# Reading a minibinder interface, side chain by side chain

The target is a bacterial ABM domain-containing protein.

Target sequence: MSGISKTVVSLQPGKMEEVTKFIDTQAHLVTELEGIIGFAVAVTGTDEVTIIGVYENTKSAEAASATVQKVFSEMAPLMAAPPDRGVYSGVWFGK

Starting binder sequence: DRARFSIPVVRSIRKFANANPELREIVEFALDPDDPDEGFVSATDEVLEAFRKLAKDDPEAQFFLDALLAQ

Computed backbone of the complex, before any changes:
Amino acid sequence: MSGISKTVVSLQPGKMEEVTKFIDTQAHLVTELEGIIGFAVAVTGTDEVTIIGVYENTKSAEAASATVQKVFSEMAPLMAAPPDRGVYSGVWFGK
Amino acid sequence: DRARFSIPVVRSIRKFANANPELREIVEFALDPDDPDEGFVSATDEVLEAFRKLAKDDPEAQFFLDALLAQ
């Protein structure tokens, strides 16, 4: 079973452009986080993004929490609330 | 002392404070009479210390403590 992270991020009004630019600078994490397979960011509301991370197992997804929290600390001035992150067991299908 | 935030941030701090008995009794909120898009949150020493205690084990409390201190 793979590890799946789901993080819901609430933004302050009008900050979507700044947040997406910042997230673009974080693409390197797919080569640096232990056990990561990939991650996706979806715009799930007017001032909300949801980040899905895919990892080899739940241990890897949980171990990434410290690094991911540091990334969110850099975003904090753009956010309206703390990130809501959960880790789940699941499956994913890549090509 | 008080900290100024956009309304969504004020709402998120209020929700967090209401969920924590230590904060609920001492954190106060007010609208900004001069700016309808902002409000105020109490940032007294008592309030900041309560957030510091929670932040030892709660990353959400740390998020709000950092926001309060940045003001």

Every gain, loss or lack of change described here, like every structure, is computed rather than measured.

## Around the target's loop prolines

Problem: The starting binder is our parent, the design to beat. What does Pro8Ala do in its first helix?

Solution: It is predicted to be very damaging. Pro8 rests against target Pro13, and with alanine the binder has no reliable placement. The ring probably supplies both a nonpolar surface and a backbone rigidity that a methyl group cannot.

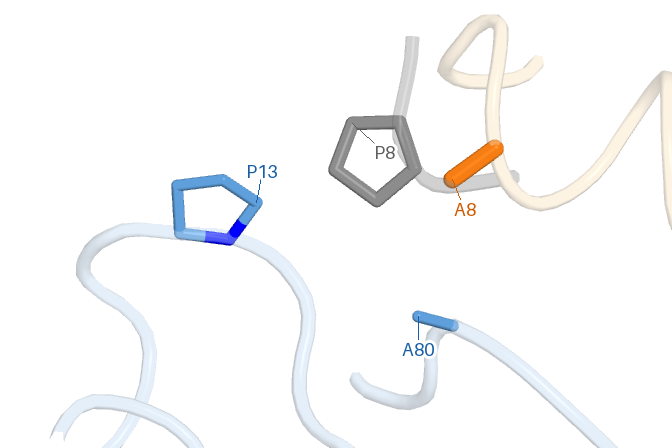
Pro8Ala near target Pro13 and Ala80, with the old side chain gray, the new one orange and target residues blue. In every panel, a dashed line is a polar contact in that particular model; the description keeps to bonds found in a majority of the models.

Problem: How does Glu60Leu, in the binder's fourth helix, fare?

Solution: It comes out far behind in the prediction. Glu60 lies against target Pro82, which might seem a natural partner for leucine, yet no convincing complex forms. The acidic group may matter in a way this contact does not reveal.

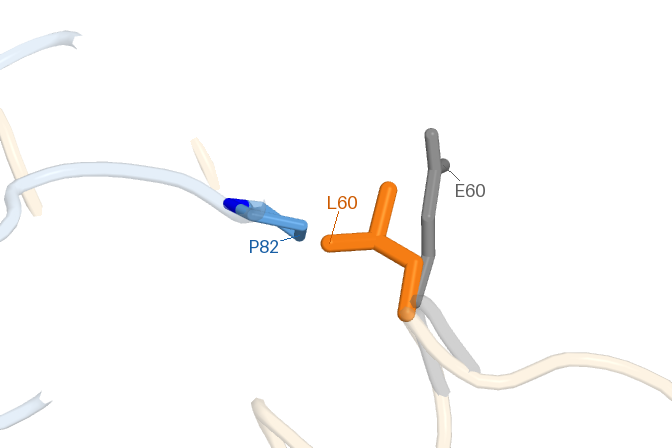
Glu60Leu overlaid on the parent's pose, beside target Pro82.

## The binder's first strand

Problem: What should we expect from Ser6Pro in this strand?

Solution: The mutation is predicted to impair binding severely. Ser6 hydrogen-bonds to target Gln12, whereas the proline design finds no dependable pose. Proline lacks the hydroxyl and restricts the backbone, and either could be responsible.

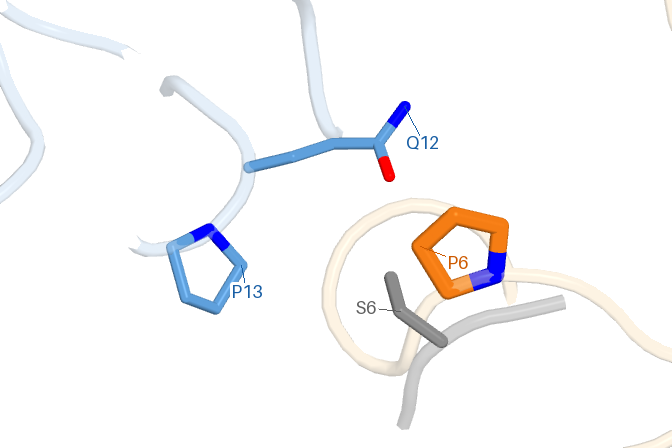
Ser6Pro overlaid on the parent's pose, with target Gln12 and Pro13.

Problem: And Ser6Asn, at the same position?

Solution: This is predicted to be advantageous, and the design becomes the parent. Asn6 keeps the hydrogen bond to target Gln12 and also reaches target Pro13, while binder Phe63 gains contact with target Ala80. The larger amide seems to cover more of the loop without giving up the polar interaction.

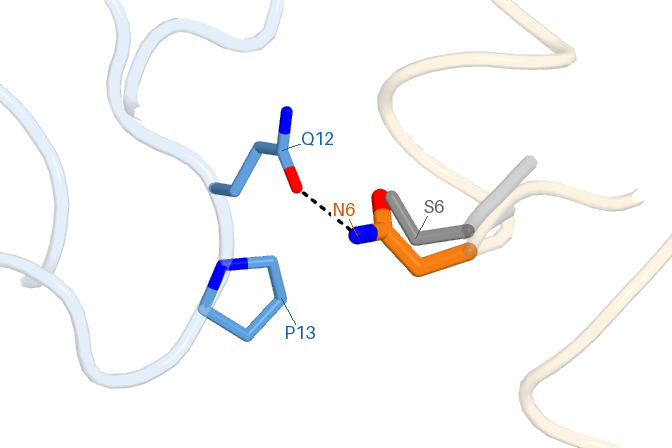
Ser6Asn beside target Gln12 and Pro13.

## The binder's first and fourth helices

Problem: Does Pro59Asn, in the fourth helix, help or hurt?

Solution: It falls far behind in the prediction, so Pro59 stays. The proline only grazes target Gln69, and asparagine makes fuller contact, but binder Phe63 loses target Ala80. Perhaps removing the ring shifts the helix, trading one contact for a more useful one it had before.

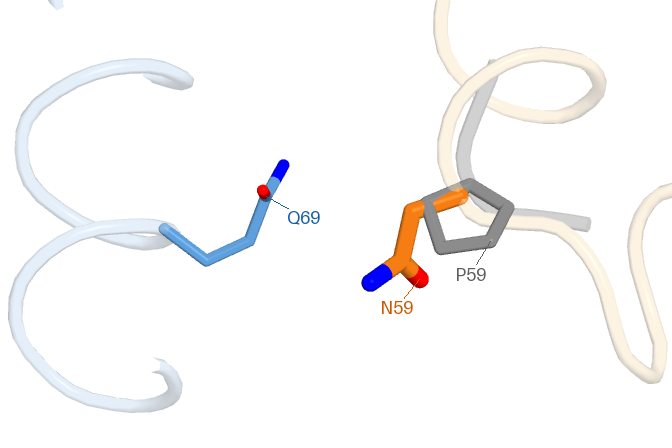
Pro59Asn beside target Gln69.

Problem: What happens when Glu60Asp shortens the neighbouring side chain by one carbon?

Solution: Binding is predicted to improve, and Asp60 joins Asn6 in the parent. Aspartate still touches target Pro82, and binder Pro59 now settles against target Gln69. A shorter side chain with the same charge may let the helix sit more snugly.

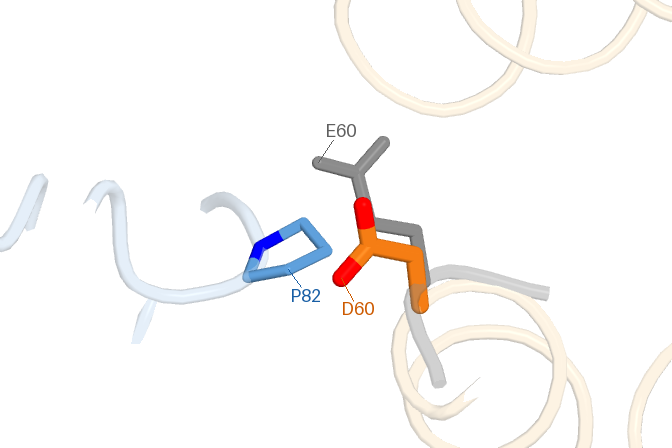
Glu60Asp beside target Pro82.

Problem: What follows from Ser12Phe in the first helix?

Solution: The prediction puts it far behind the parent. Ser12 hydrogen-bonds to the backbone of target Ala80 and touches target Ala81, while the phenylalanine design cannot be placed with confidence. The ring cannot make that bond and is probably too bulky so near the target's main chain.

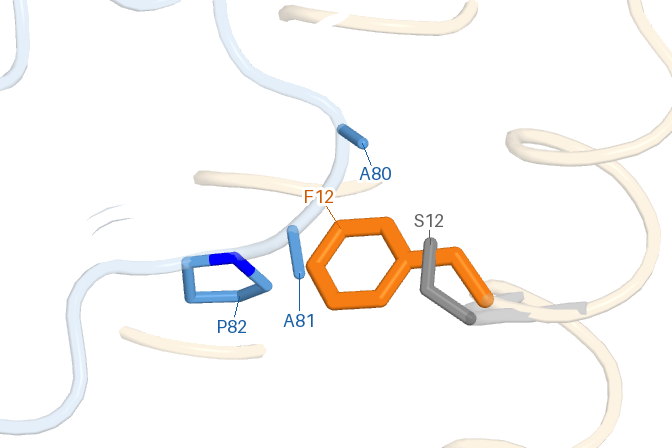
Ser12Phe overlaid on the parent's pose, with target Ala80, Ala81 and Pro82.

Problem: Phe63Tyr adds a hydroxyl to a ring in the fourth helix. With what result?

Solution: It is predicted to be highly damaging. Phe63 nestles among target Ala76, Met79, Ala80, Ala81 and Pro82, and with tyrosine the pose becomes uncertain. This nonpolar patch likely offers neither room for a hydroxyl nor compensation for taking it out of water.

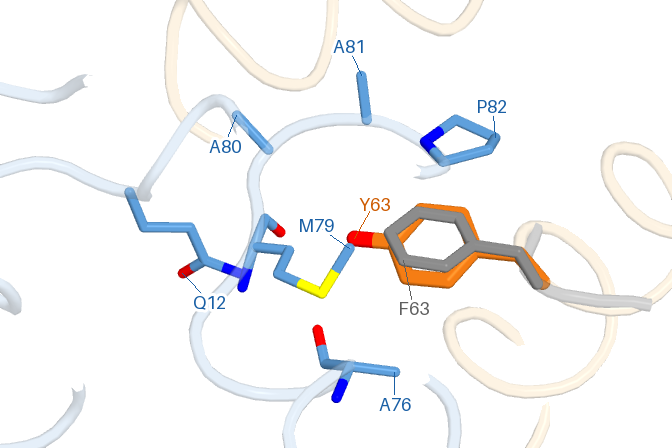
Phe63Tyr overlaid on the parent's pose, with target Ala76, Met79, Ala80, Ala81 and Pro82.

Problem: Back in the first helix, how does Ser12Trp compare with the parent?

Solution: It trails by a wide margin in the prediction. Serine's hold on target Ala80 and Ala81 gives way to a complex with no clear arrangement. Tryptophan can donate a hydrogen bond, but from a very different position, so both aromatic mutations suggest a site suited to something small.

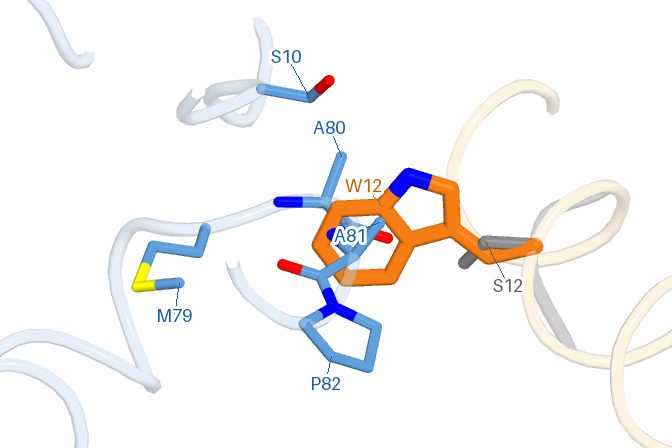
Ser12Trp overlaid on the parent's pose, with target Ser10 and Met79 through Pro82.

Problem: What does Asp60Met do in the fourth helix?

Solution: It is predicted to impair binding greatly. Aspartate sits against target Pro82, but methionine yields no trustworthy pose. Since flexible methionine fares poorly, as branched leucine does, the lost carboxylate is a plausible common cause.

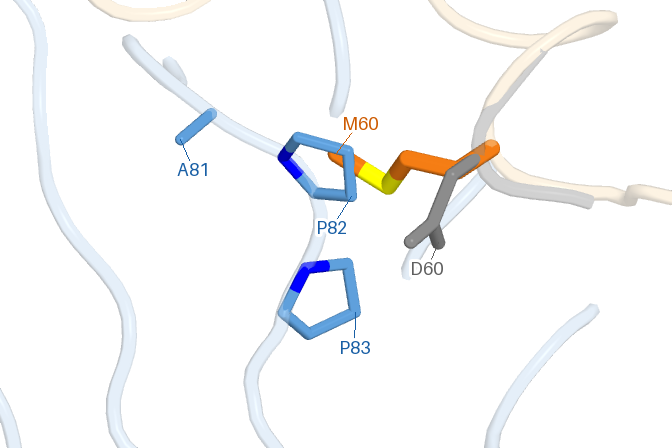
Asp60Met overlaid on the parent's pose, with target Ala81, Pro82 and Pro83.

## The target's helix and nearby loops

Problem: Farther along the binder's fourth helix, what is the effect of Ala67Lys?

Solution: The design comes out ahead in the prediction and is the new parent. Alanine has no lasting contact with the target, whereas lysine hydrogen-bonds to the backbone of target Ala76 and Met79. Its long chain can deliver an amino group to carbonyl oxygens where the target's helix gives way to a loop. That apparently outweighs the lost contact between binder Pro59 and target Gln69.

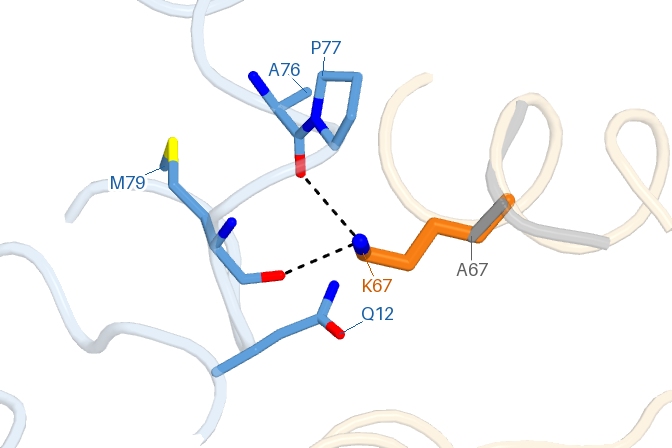
Ala67Lys with target Gln12, Ala76, Pro77 and Met79.

Problem: Where does Lys67Ile leave the design?

Solution: It lands far behind in the prediction. Isoleucine touches target Ala76, but its hydrocarbon side chain cannot reproduce lysine's bonds to the backbone. Nonpolar contact seems a poor substitute here.

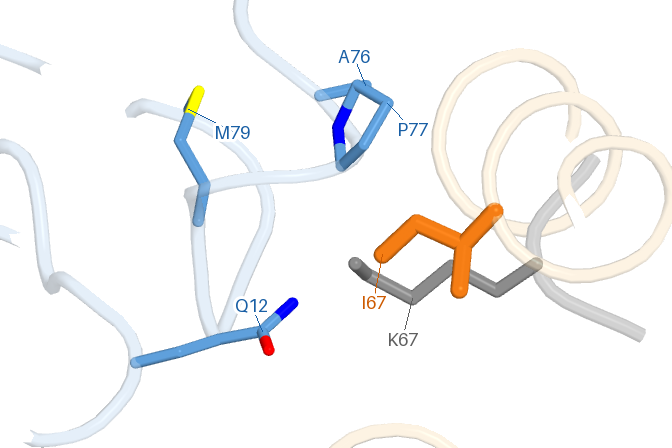
Lys67Ile with target Gln12, Ala76, Pro77 and Met79.

Problem: Asn6Asp turns an amide into an acid in the first strand. What changes?

Solution: Predicted binding is sharply impaired. Asp6 still meets target Pro13, but the hydrogen bond to target Gln12 disappears. Serine and asparagine side chains can both donate a hydrogen bond and aspartate cannot, which may be the reason, though the new charge could also contribute.

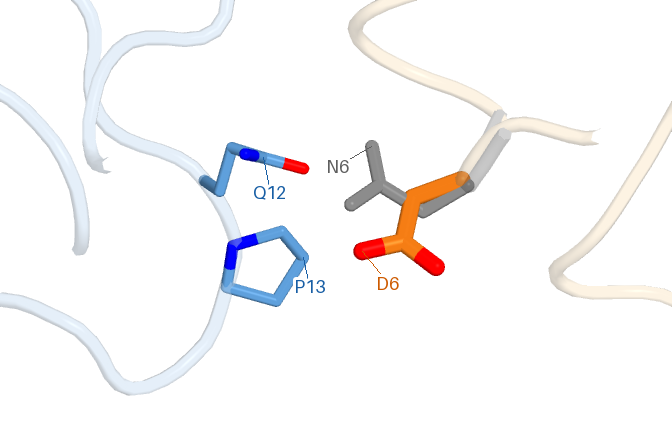
Asn6Asp beside target Gln12 and Pro13.

Problem: What about Lys67Tyr in the fourth helix?

Solution: This mutation is predicted to be strongly damaging. Lysine's bonds to target Ala76 and Met79 are gone, and no well-defined complex emerges. Although tyrosine has a donor, its rigid ring may be unable to aim it at the backbone, and it lacks the positive charge.

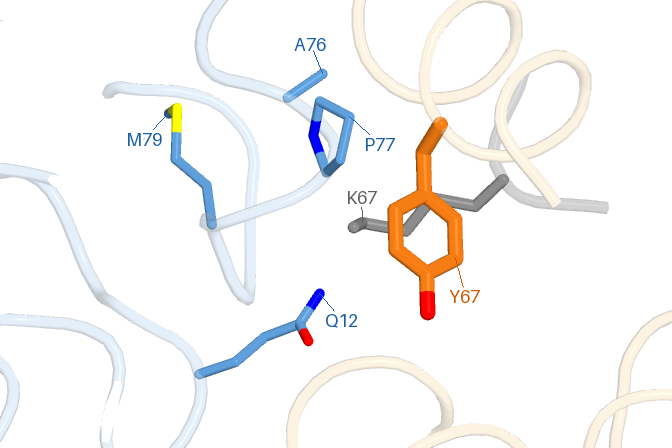
Lys67Tyr with target Gln12, Ala76, Pro77 and Met79.

Problem: How does the binder respond to Val9Phe in its first helix?

Solution: It drops far behind the parent in the prediction. Valine fits against target Gln12 and Ala80, while phenylalanine leaves the former and only brushes the latter. Binder Pro59 regains target Gln69 without rescuing the design. The ring is probably too large for the space valine fills.

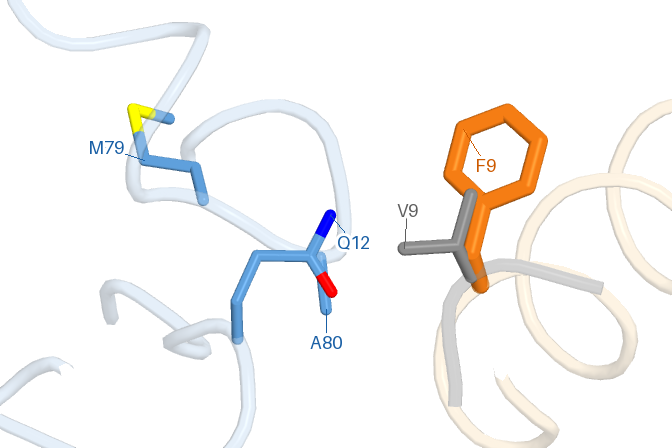
Val9Phe with target Gln12, Met79 and Ala80.

Problem: With Asn6 and Lys67 in place, what does Asp60Leu do?

Solution: It is predicted to be very damaging, and Asp60 stays. Leucine does lie against target Pro82, as aspartate does, but binder Phe63 loses target Ala80. Touching the proline is apparently not enough, and the contacts do not fully explain the preference for an acid.

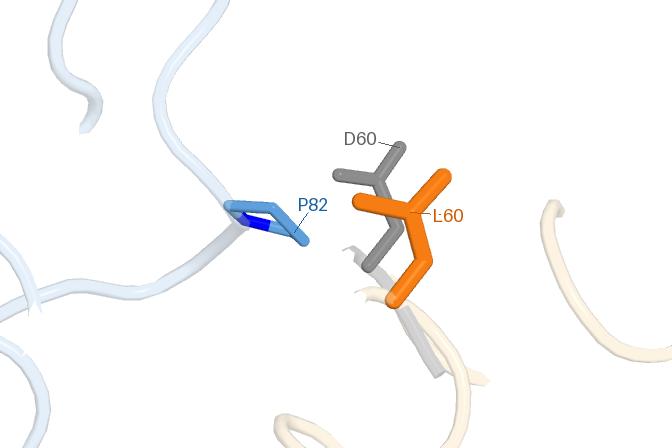
Asp60Leu beside target Pro82.

## The whole interface

The best design of the series carries Ser6Asn/Glu60Asp/Ala67Lys and comes out far ahead of the starting binder in the prediction, with a confidently modelled interface.

Final binder sequence: DRARFNIPVVRSIRKFANANPELREIVEFALDPDDPDEGFVSATDEVLEAFRKLAKDDPDAQFFLDKLLAQ

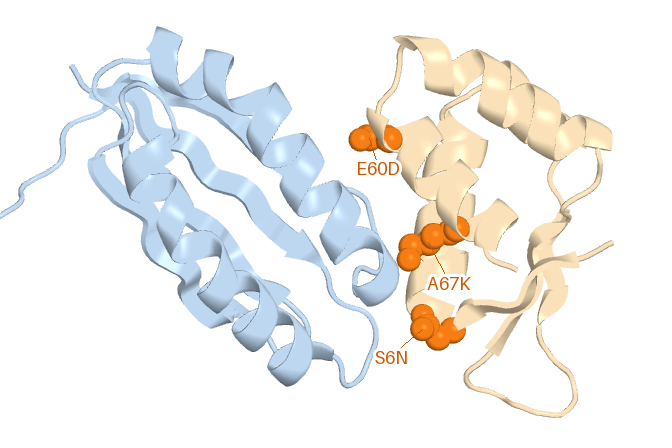
The final complex, with the target pale blue, the binder pale orange and side chains that differ from the start as orange spheres.

What, then, does this target want? The predictions favor a close nonpolar fit, with binder Phe63 against target Ala76 and Met79 through Pro82, binder Pro8 against target Pro13, and compact binder Val9 against target Gln12 and Ala80. Binder Phe64 also touches target Pro82, though no mutation tests its importance.

Around these contacts, they favor hydrogen-bond donors of suitable reach: binder Asn6 for target Gln12, small Ser12 for the backbone of target Ala80, and long, flexible Lys67 for the backbone of target Ala76 and Met79. At binder position 60 they prefer an acid, with aspartate ahead of glutamate.

In the binder, the predictions argue against aromatic bulk at positions 9 and 12, a hydroxyl on the ring at 63, leucine or methionine at 60, isoleucine or tyrosine at 67, and proline or aspartate at 6. They also favor keeping the prolines at 8 and 59 over the replacements tried.